Interviewer: The target is a type II toxin-antitoxin system PemK/MazF family toxin from Microbacterium.

Target sequence: MTVPIRLGGLYWVPDSAVSLPPRTLKERTLHPKRPFLVISNDEVNTAEEWPIVLGFPLTTSHDFATSFCVKLERGVCPLPEECWVQVPLLQPLAKTKLVEYVGPLAANFVEEVKLKLVTYTDNLS

Starting minibinder: GMSLAELLQKIFERNIKVYYEKLMKKAKTPEDKKIVEKLIEKWKKKEGKPLDELEDFEKKFKKKLKKKKQ

Backbone model:
């Protein structure tokens, strides 16, 4: 059966399925999987004819944490390390790439992510 | 107003500028700067095609939603 997809859900996704900026002058190290936070609404998430979600990759690299990322300290969600939600990297992802449900992100963090997204997008011209 | 594809394109354009600047601060030699240009261009190519395809999906999806609500 398909993985249930919901707003605020964290999912393991193949690392290769995520669009990530270059971080150093070297090719980045490949990982087998990466956490991804879904932020699309549940009407979209449950619509069979709509093949994508919107969301953000997570990273453990402090070097790319910015004021627009949301820090998740160790123990905040069922992930083994502290990480950052990379709000500036909002992107579409095929629903078929959501391999395994990790768990829900707590509502207060989801609201912080939404606020930072609004702030980040207010200055687009 | 702005379609989903347009929003994501503008976010991507901003990100290009931000990450280009960050990487150029790490570039110490002319060879490093060439590497930065190559990496950024590779990233641009990866992102452009999916955004066009998303615009097409968005149009089709909106039509299907209107039919279901009727």
């Amino acid at each position: 059966m398909t993985v249930p997809i919901r707003l605020g859900g964290l999912y393991w996704v193949p690392d290769s399925a995520v669009s990530l900026p270059p971080r150093t002058l070297k090719e980045r190290t490949l990982h087998p999987k990466r956490p991804f936070l879904v932020i699309s609404n549940d009407e979209v998430n449950t619509a069979e004819e709509w093949p994508i979600v919107l969301g953000f990759p997570l990273t453990t690299s402090h070097d790319f944490a910015t004021s627009f990322c949301v820090k998740l300290e160790r123990g905040v969600c069922p992930l083994p390390e502290e990480c950052w939600v990379q709000v500036p990297l909002l992107q579409p992802l095929a629903k078929t790439k959501l391999v395994e449900y990790v768990g829900p992100l707590a509502a207060n963090f989801v609201e912080e992510v939404k606020l930072k997204l609004v702030t980040y997008t207010d200055n687009l011209s | 107003g702005m379609s989903l594809a347009e929003l994501l394109q503008k976010i991507f354009e901003r990100n290009i500028k931000v990450y280009y600047e960050k990487l150029m601060k790490k570039a110490k030699t002319p060879e490093d700067k060439k590497i930065v240009e190559k990496l950024i261009e590779k990233w641009k190519k990866k992102e452009g095609k999916p955004l066009d395809e998303l615009e097409d999906f968005e149009k089709k999806f909106k039509k299907k939603l209107k039919k279901k609500k009727q």

Designer: All structures and binding effects here are computed, with no binder ever made or measured.

Interviewer: Take T29S/F57E. Binder loop residue T29 has no lasting contact, while F57, in helix 2, rests against target W50 and P51. What happens?

Designer: The modelled interface deteriorates, and the mutant cannot be placed reliably. Trading an aromatic ring for a charge may cost hydrophobic contact, but neither mutation is isolated.

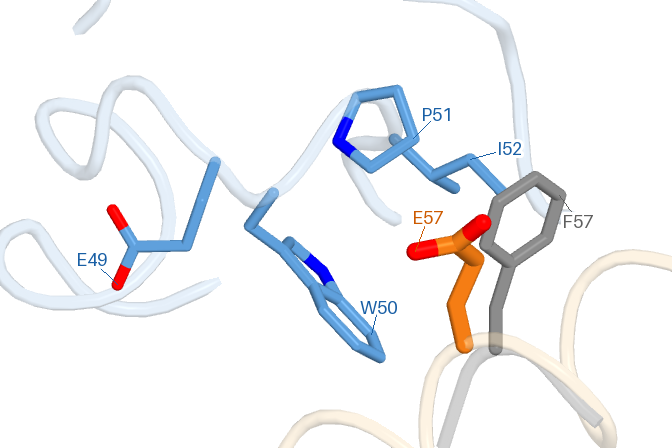
F57E beside target W50 and P51, with old side chains gray, new ones orange and target residues blue. Dashes in these pictures mark polar contacts in a single prediction; some don't hold up in repeat predictions, and the text doesn't count them.

Interviewer: And R14L/K26Q/K42H? In helix 1, R14 touches target Y120 and L124, and R14 and K26 hydrogen-bond to the backbones of target Y120 and R23 respectively. K42, in helix 2, forms a salt bridge with target E27.

Designer: That is predicted to diminish binding. L14 keeps only its Y120 contact, Q26 leans on target L25, and H42 disengages. The lost polar links may be responsible.

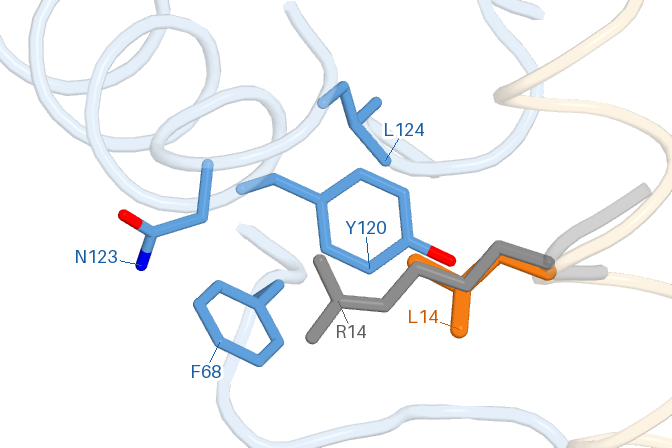
R14L near target Y120, N123 and L124.

Interviewer: What about I40Y/F61W, in helix 2? I40 touches target P22, and F61 meets target A47, E49 and W50.

Designer: The modelled interface deteriorates sharply, leaving no trustworthy pose. Both side chains grow, so crowding is possible, though no contacts establish it.

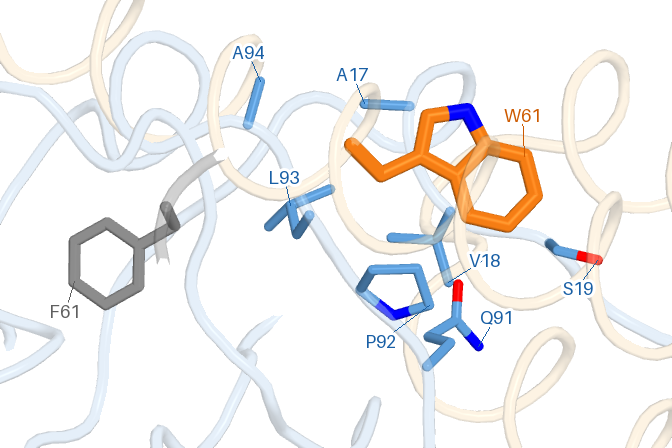
F61W, overlaid on the incumbent's pose, with target A17 to S19 and Q91 to A94.

Interviewer: How does L7F/E47H fare? L7, in helix 1, touches target T121; E47, in helix 2, hydrogen-bonds to target S19.

Designer: It is predicted to boost binding and becomes the incumbent. F7 reaches target L124 as well as T121, while H47 keeps the hydrogen bond and also lies against S19. Both rings may help by covering more surface.

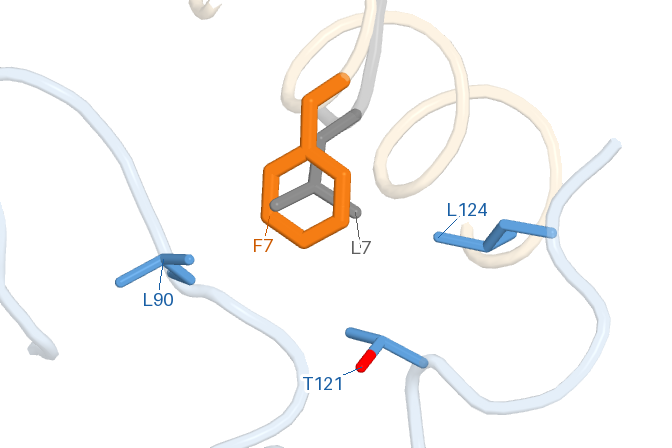
L7F with target L90, T121 and L124.

Interviewer: Consider I11D/R14K. I11 sits against target T121 and L124, and R14 now hydrogen-bonds to the backbones of target Y120 and D122.

Designer: Predicted binding diminishes greatly, and the placement becomes uncertain. Burying aspartate in a largely nonpolar patch is probably costly, although lysine may also substitute poorly for arginine.

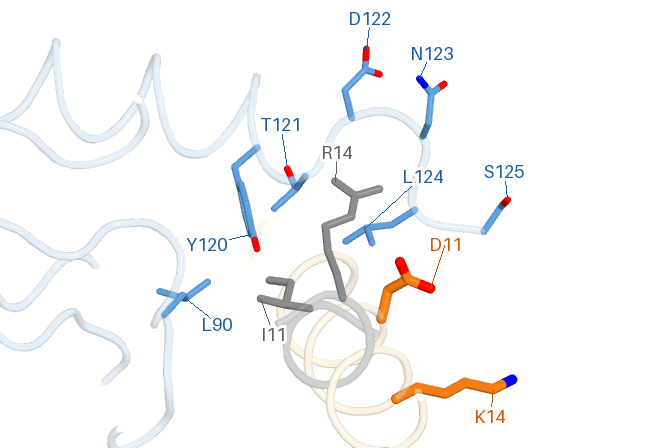
I11D/R14K, overlaid on the incumbent's pose, near target L90 and Y120 to S125.

Interviewer: And I11L/R14Q/F57E? I11 and R14 start from those same contacts, with F57 against target E49, W50 and P51.

Designer: The modelled interface improves, so all three carry forward. L11 nestles among target L90, Y120 and L124, plausibly a better hydrophobic fit. Q14 hydrogen-bonds to target N123 and the Y120 backbone. E57 touches target W50, P51 and I52, so glutamate is tolerable here despite the first mutant.

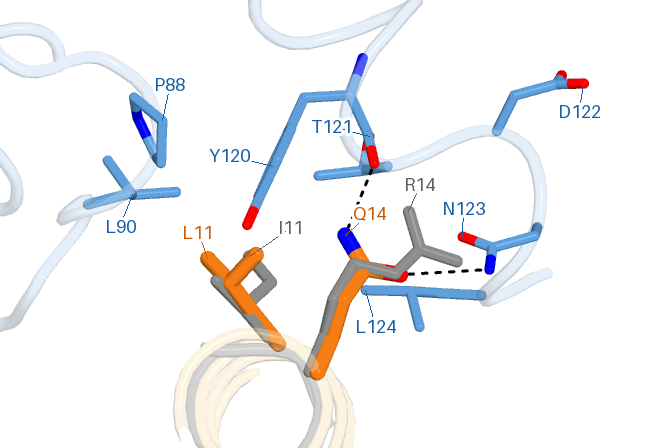
I11L/R14Q among target L90, Y120, N123 and L124.

Interviewer: What of L8F/L23F/F61V? In helix 1, L8 contacts target L90 and P92, and L23 lies along target P22 to T24. F61 touches target W50.

Designer: Binding is predicted to diminish steeply, with no dependable pose. The new rings may crowd their sites, or valine may leave a gap.

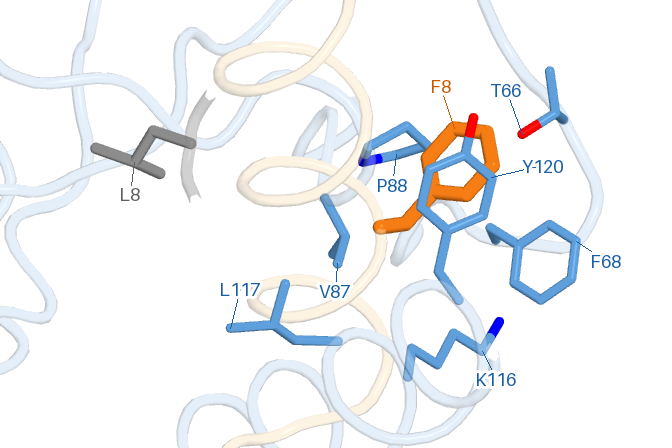
L8F, overlaid on the incumbent's pose, near target F68, P88 and Y120.

Interviewer: Now P50I/F61W, in helix 2, where P50 only grazes target P92 and F61 touches target W50.

Designer: This pair is predicted to boost binding and takes over as incumbent. I50 meets target A17, V18 and S19, while W61 spreads across target E48, E49 and P51. Removing proline may also steady the helix. Since tryptophan fits here, I40Y becomes the likelier culprit in I40Y/F61W, though the background differs.

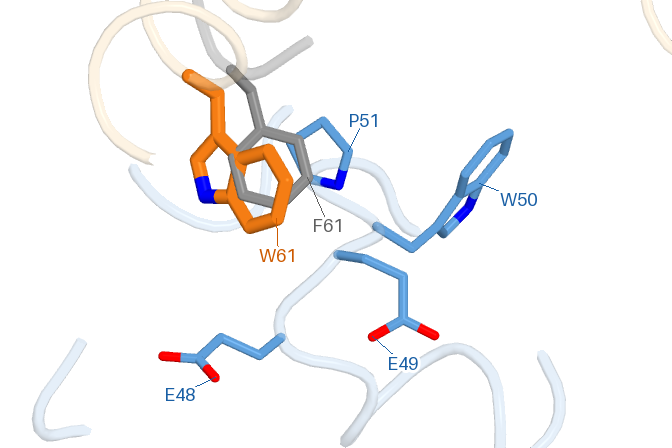
F61W with target E48 to P51, the old binder overlaid on the new pose.

Interviewer: What does K26Q/I35Q do? K26 skims target R23 to L25; I35, in helix 2, touches L25.

Designer: Predicted binding is essentially unchanged, so the incumbent stays. Both glutamines contact target L25, and Q26 and Q35 hydrogen-bond to the R23 and L25 backbones respectively. Such bonds may merely replace bonds to water.

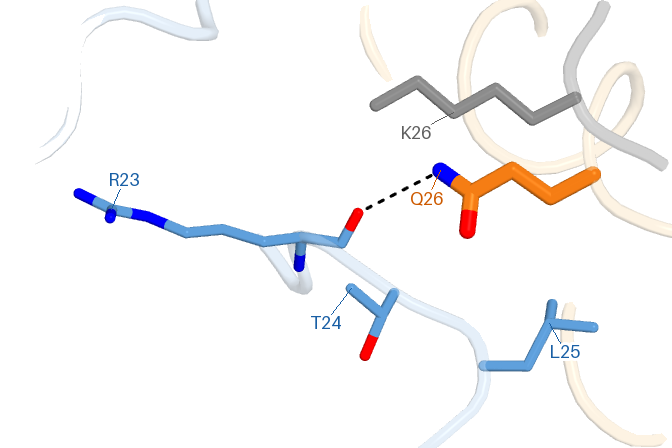
K26Q beside target R23, T24 and L25.

Interviewer: And E37D/L54F, in helix 2? E37 has no regular partner, while binder L54 lies on the target strand at P92 to A94.

Designer: The modelled interface holds level. D37 remains unengaged, and F54 meets target W50, I52 and P92, apparently exchanging one hydrophobic footing for another.

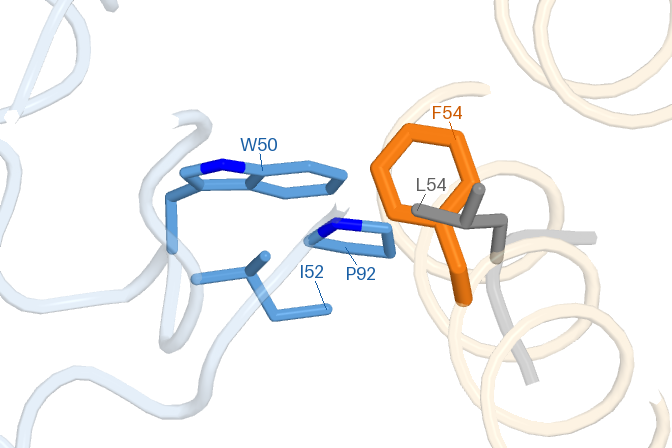
L54F with target W50, I52 and P92, the old binder overlaid on the new pose.

Interviewer: How about K22Q/L65K? K22, in helix 1, brushes target D63 and T66; L65, in helix 2, touches target E49.

Designer: Predicted binding hardly moves. Q22 just reaches T66, and K65 forms no lasting salt bridge despite the nearby acid. Both positions seem peripheral.

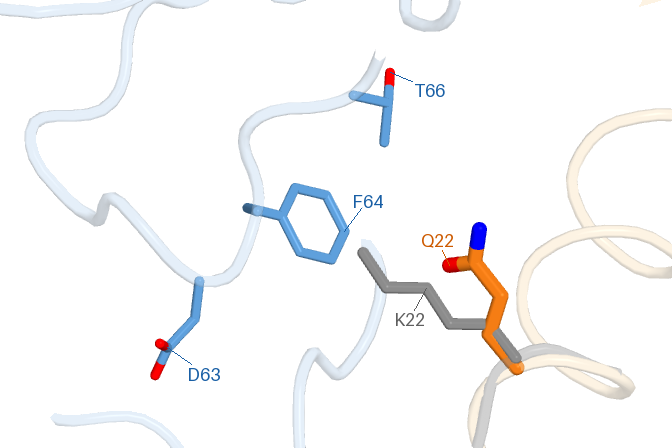
K22Q near target D63, F64 and T66.

Interviewer: Take K10T/Q14I/N15H, in helix 1. K10 grazes target L124. Q14 hydrogen-bonds to target N123 and the Y120 backbone, and N15 to target Y120 and the P88 backbone.

Designer: The modelled interface deteriorates badly. T10 loses touch, I14 rests on target L124, and H15 on target P88 and L89. The hydrogen bonds from positions 14 and 15 all vanish, which probably explains much of the damage.

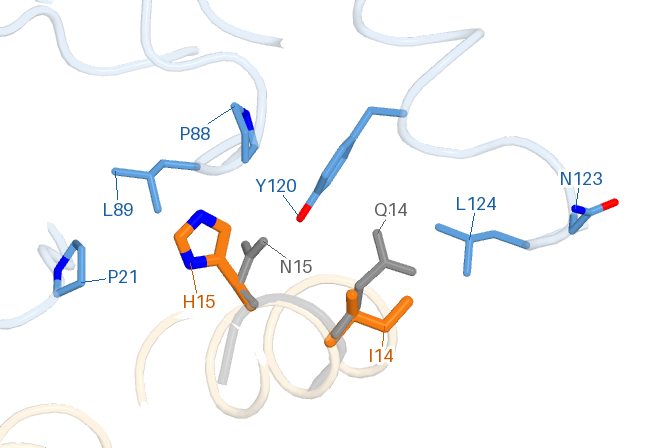
Q14I/N15H near target P88, L89, Y120 and L124.

Interviewer: And L8V/L11W? L8 touches target L90 and P92; L11 touches target L90, Y120 and L124.

Designer: It is predicted to diminish binding severely. V8 keeps only P92. W11 adds target L117 and T121 and a hydrogen bond to the target's P88 backbone, but binder Q14 and H47 lose their hydrogen bonds. The bulky ring may displace its neighbours despite its extra contacts.

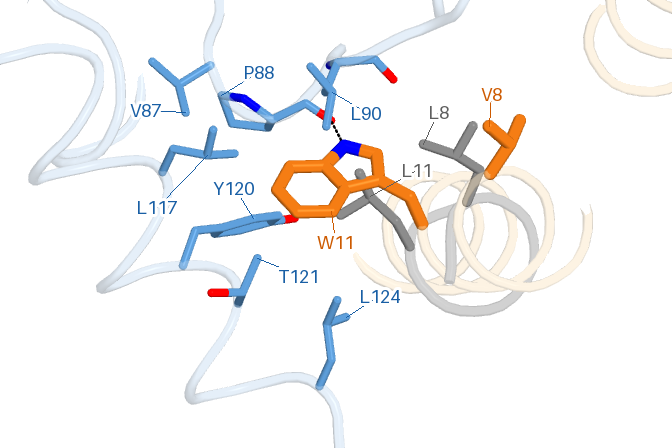
L8V/L11W near target P88, L90, L117 and Y120.

Interviewer: What about V18I/Y20R, in helix 1? V18 is marginally in reach of target Y120, and Y20 has no consistent contact.

Designer: The modelled interface neither improves nor deteriorates. I18 settles against Y120 and R20 stays free, so the added contact is probably too small to matter.

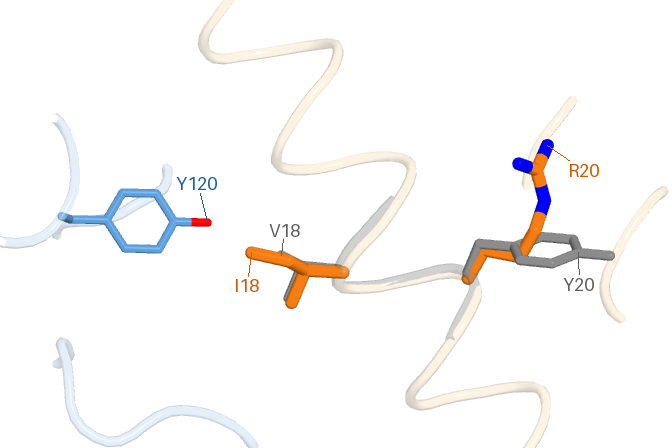
V18I/Y20R with target Y120.

Interviewer: Consider F7Q/K26L/A27R. F7 covers target T121 and L124, K26 skims target R23 to L25, and loop residue A27 brushes target L25.

Designer: Binding is predicted to diminish. Q7 scarcely reaches L124, L26 meets target T24 and L25, and R27 stays marginal. Binder Q14 also loses its bond to target N123. Removing the aromatic cover at position 7 is the likeliest cause.

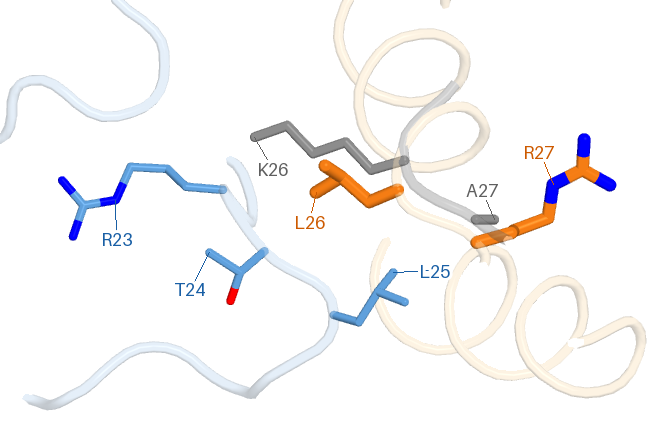
K26L/A27R beside target R23, T24 and L25.

Interviewer: And S3T/L54F? Loop residue S3 has no stable contact, and binder L54 lies on target P92 to A94.

Designer: No real change in binding is predicted. T3 stays uninvolved, and F54 again meets target W50, I52 and P92, suggesting that either hydrophobic residue serves.

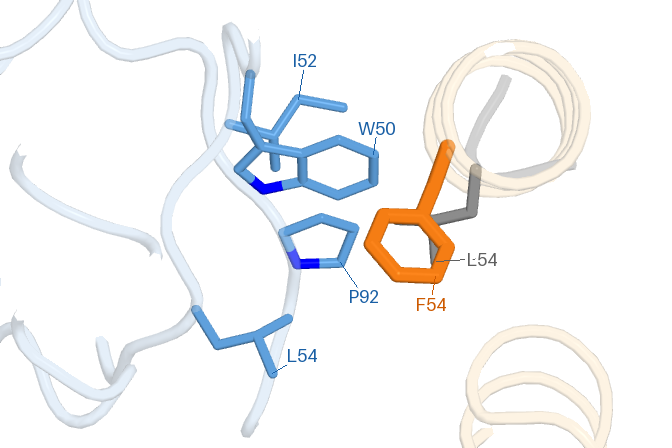
L54F with target W50, I52, L54 and P92, the old binder overlaid on the new pose.

Interviewer: What about Q14W/E58L? Q14 hydrogen-bonds to target N123 and the Y120 backbone; E58, in helix 2, touches target I52.

Designer: The modelled interface comes out about even. W14 hydrogen-bonds to Y120 and touches target L124, while L58 covers target W50 to I52. Added nonpolar contact may offset the lost N123 bond.

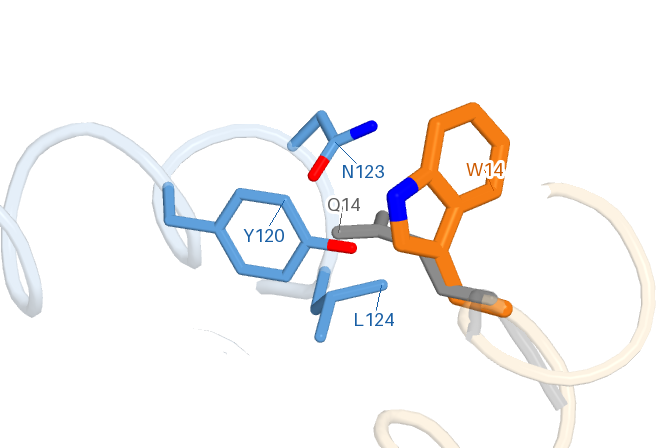
Q14W with target Y120, N123 and L124.

Interviewer: Which design is best overall?

Designer: The incumbent, L7F/I11L/R14Q/E47H/P50I/F57E/F61W, has a confidently modelled interface and is predicted to bind far better than the start.

Final sequence: GMSLAEFLQKLFEQNIKVYYEKLMKKAKTPEDKKIVEKLIEKWKKKHGKILDELEDEEKKWKKKLKKKKQ

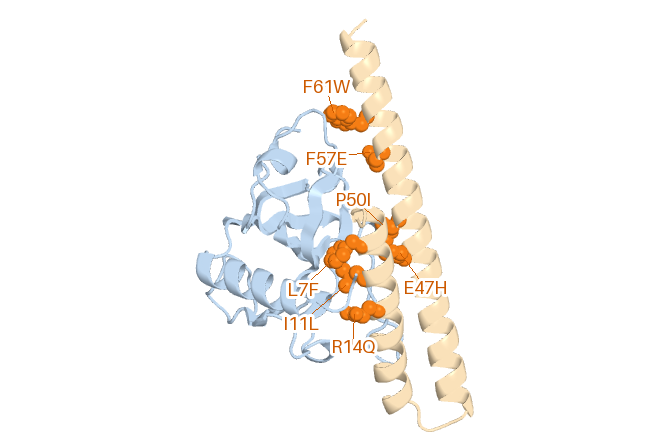
The final complex, target pale blue and binder pale orange, with changed side chains as orange spheres.

Interviewer: So what does this target want?

Designer: In helix 1, the predictions favor hydrophobic F7, L8 and L11 over target L90, P92, T121 and L124, with hydrogen bonding from Q14 and N15 around target Y120. In helix 2, they favor W43, H47 and I50 along target A17 to P22, leucine or phenylalanine at 54 near target P92, and W61 by target E48, E49 and P51.

They disfavor mutants with glutamine at 7, a resized residue at 8, charge or great bulk at 11, tyrosine at 40, or no hydrogen bonds from 14 and 15. Because mutations always come in groups, each single-position preference remains an inference.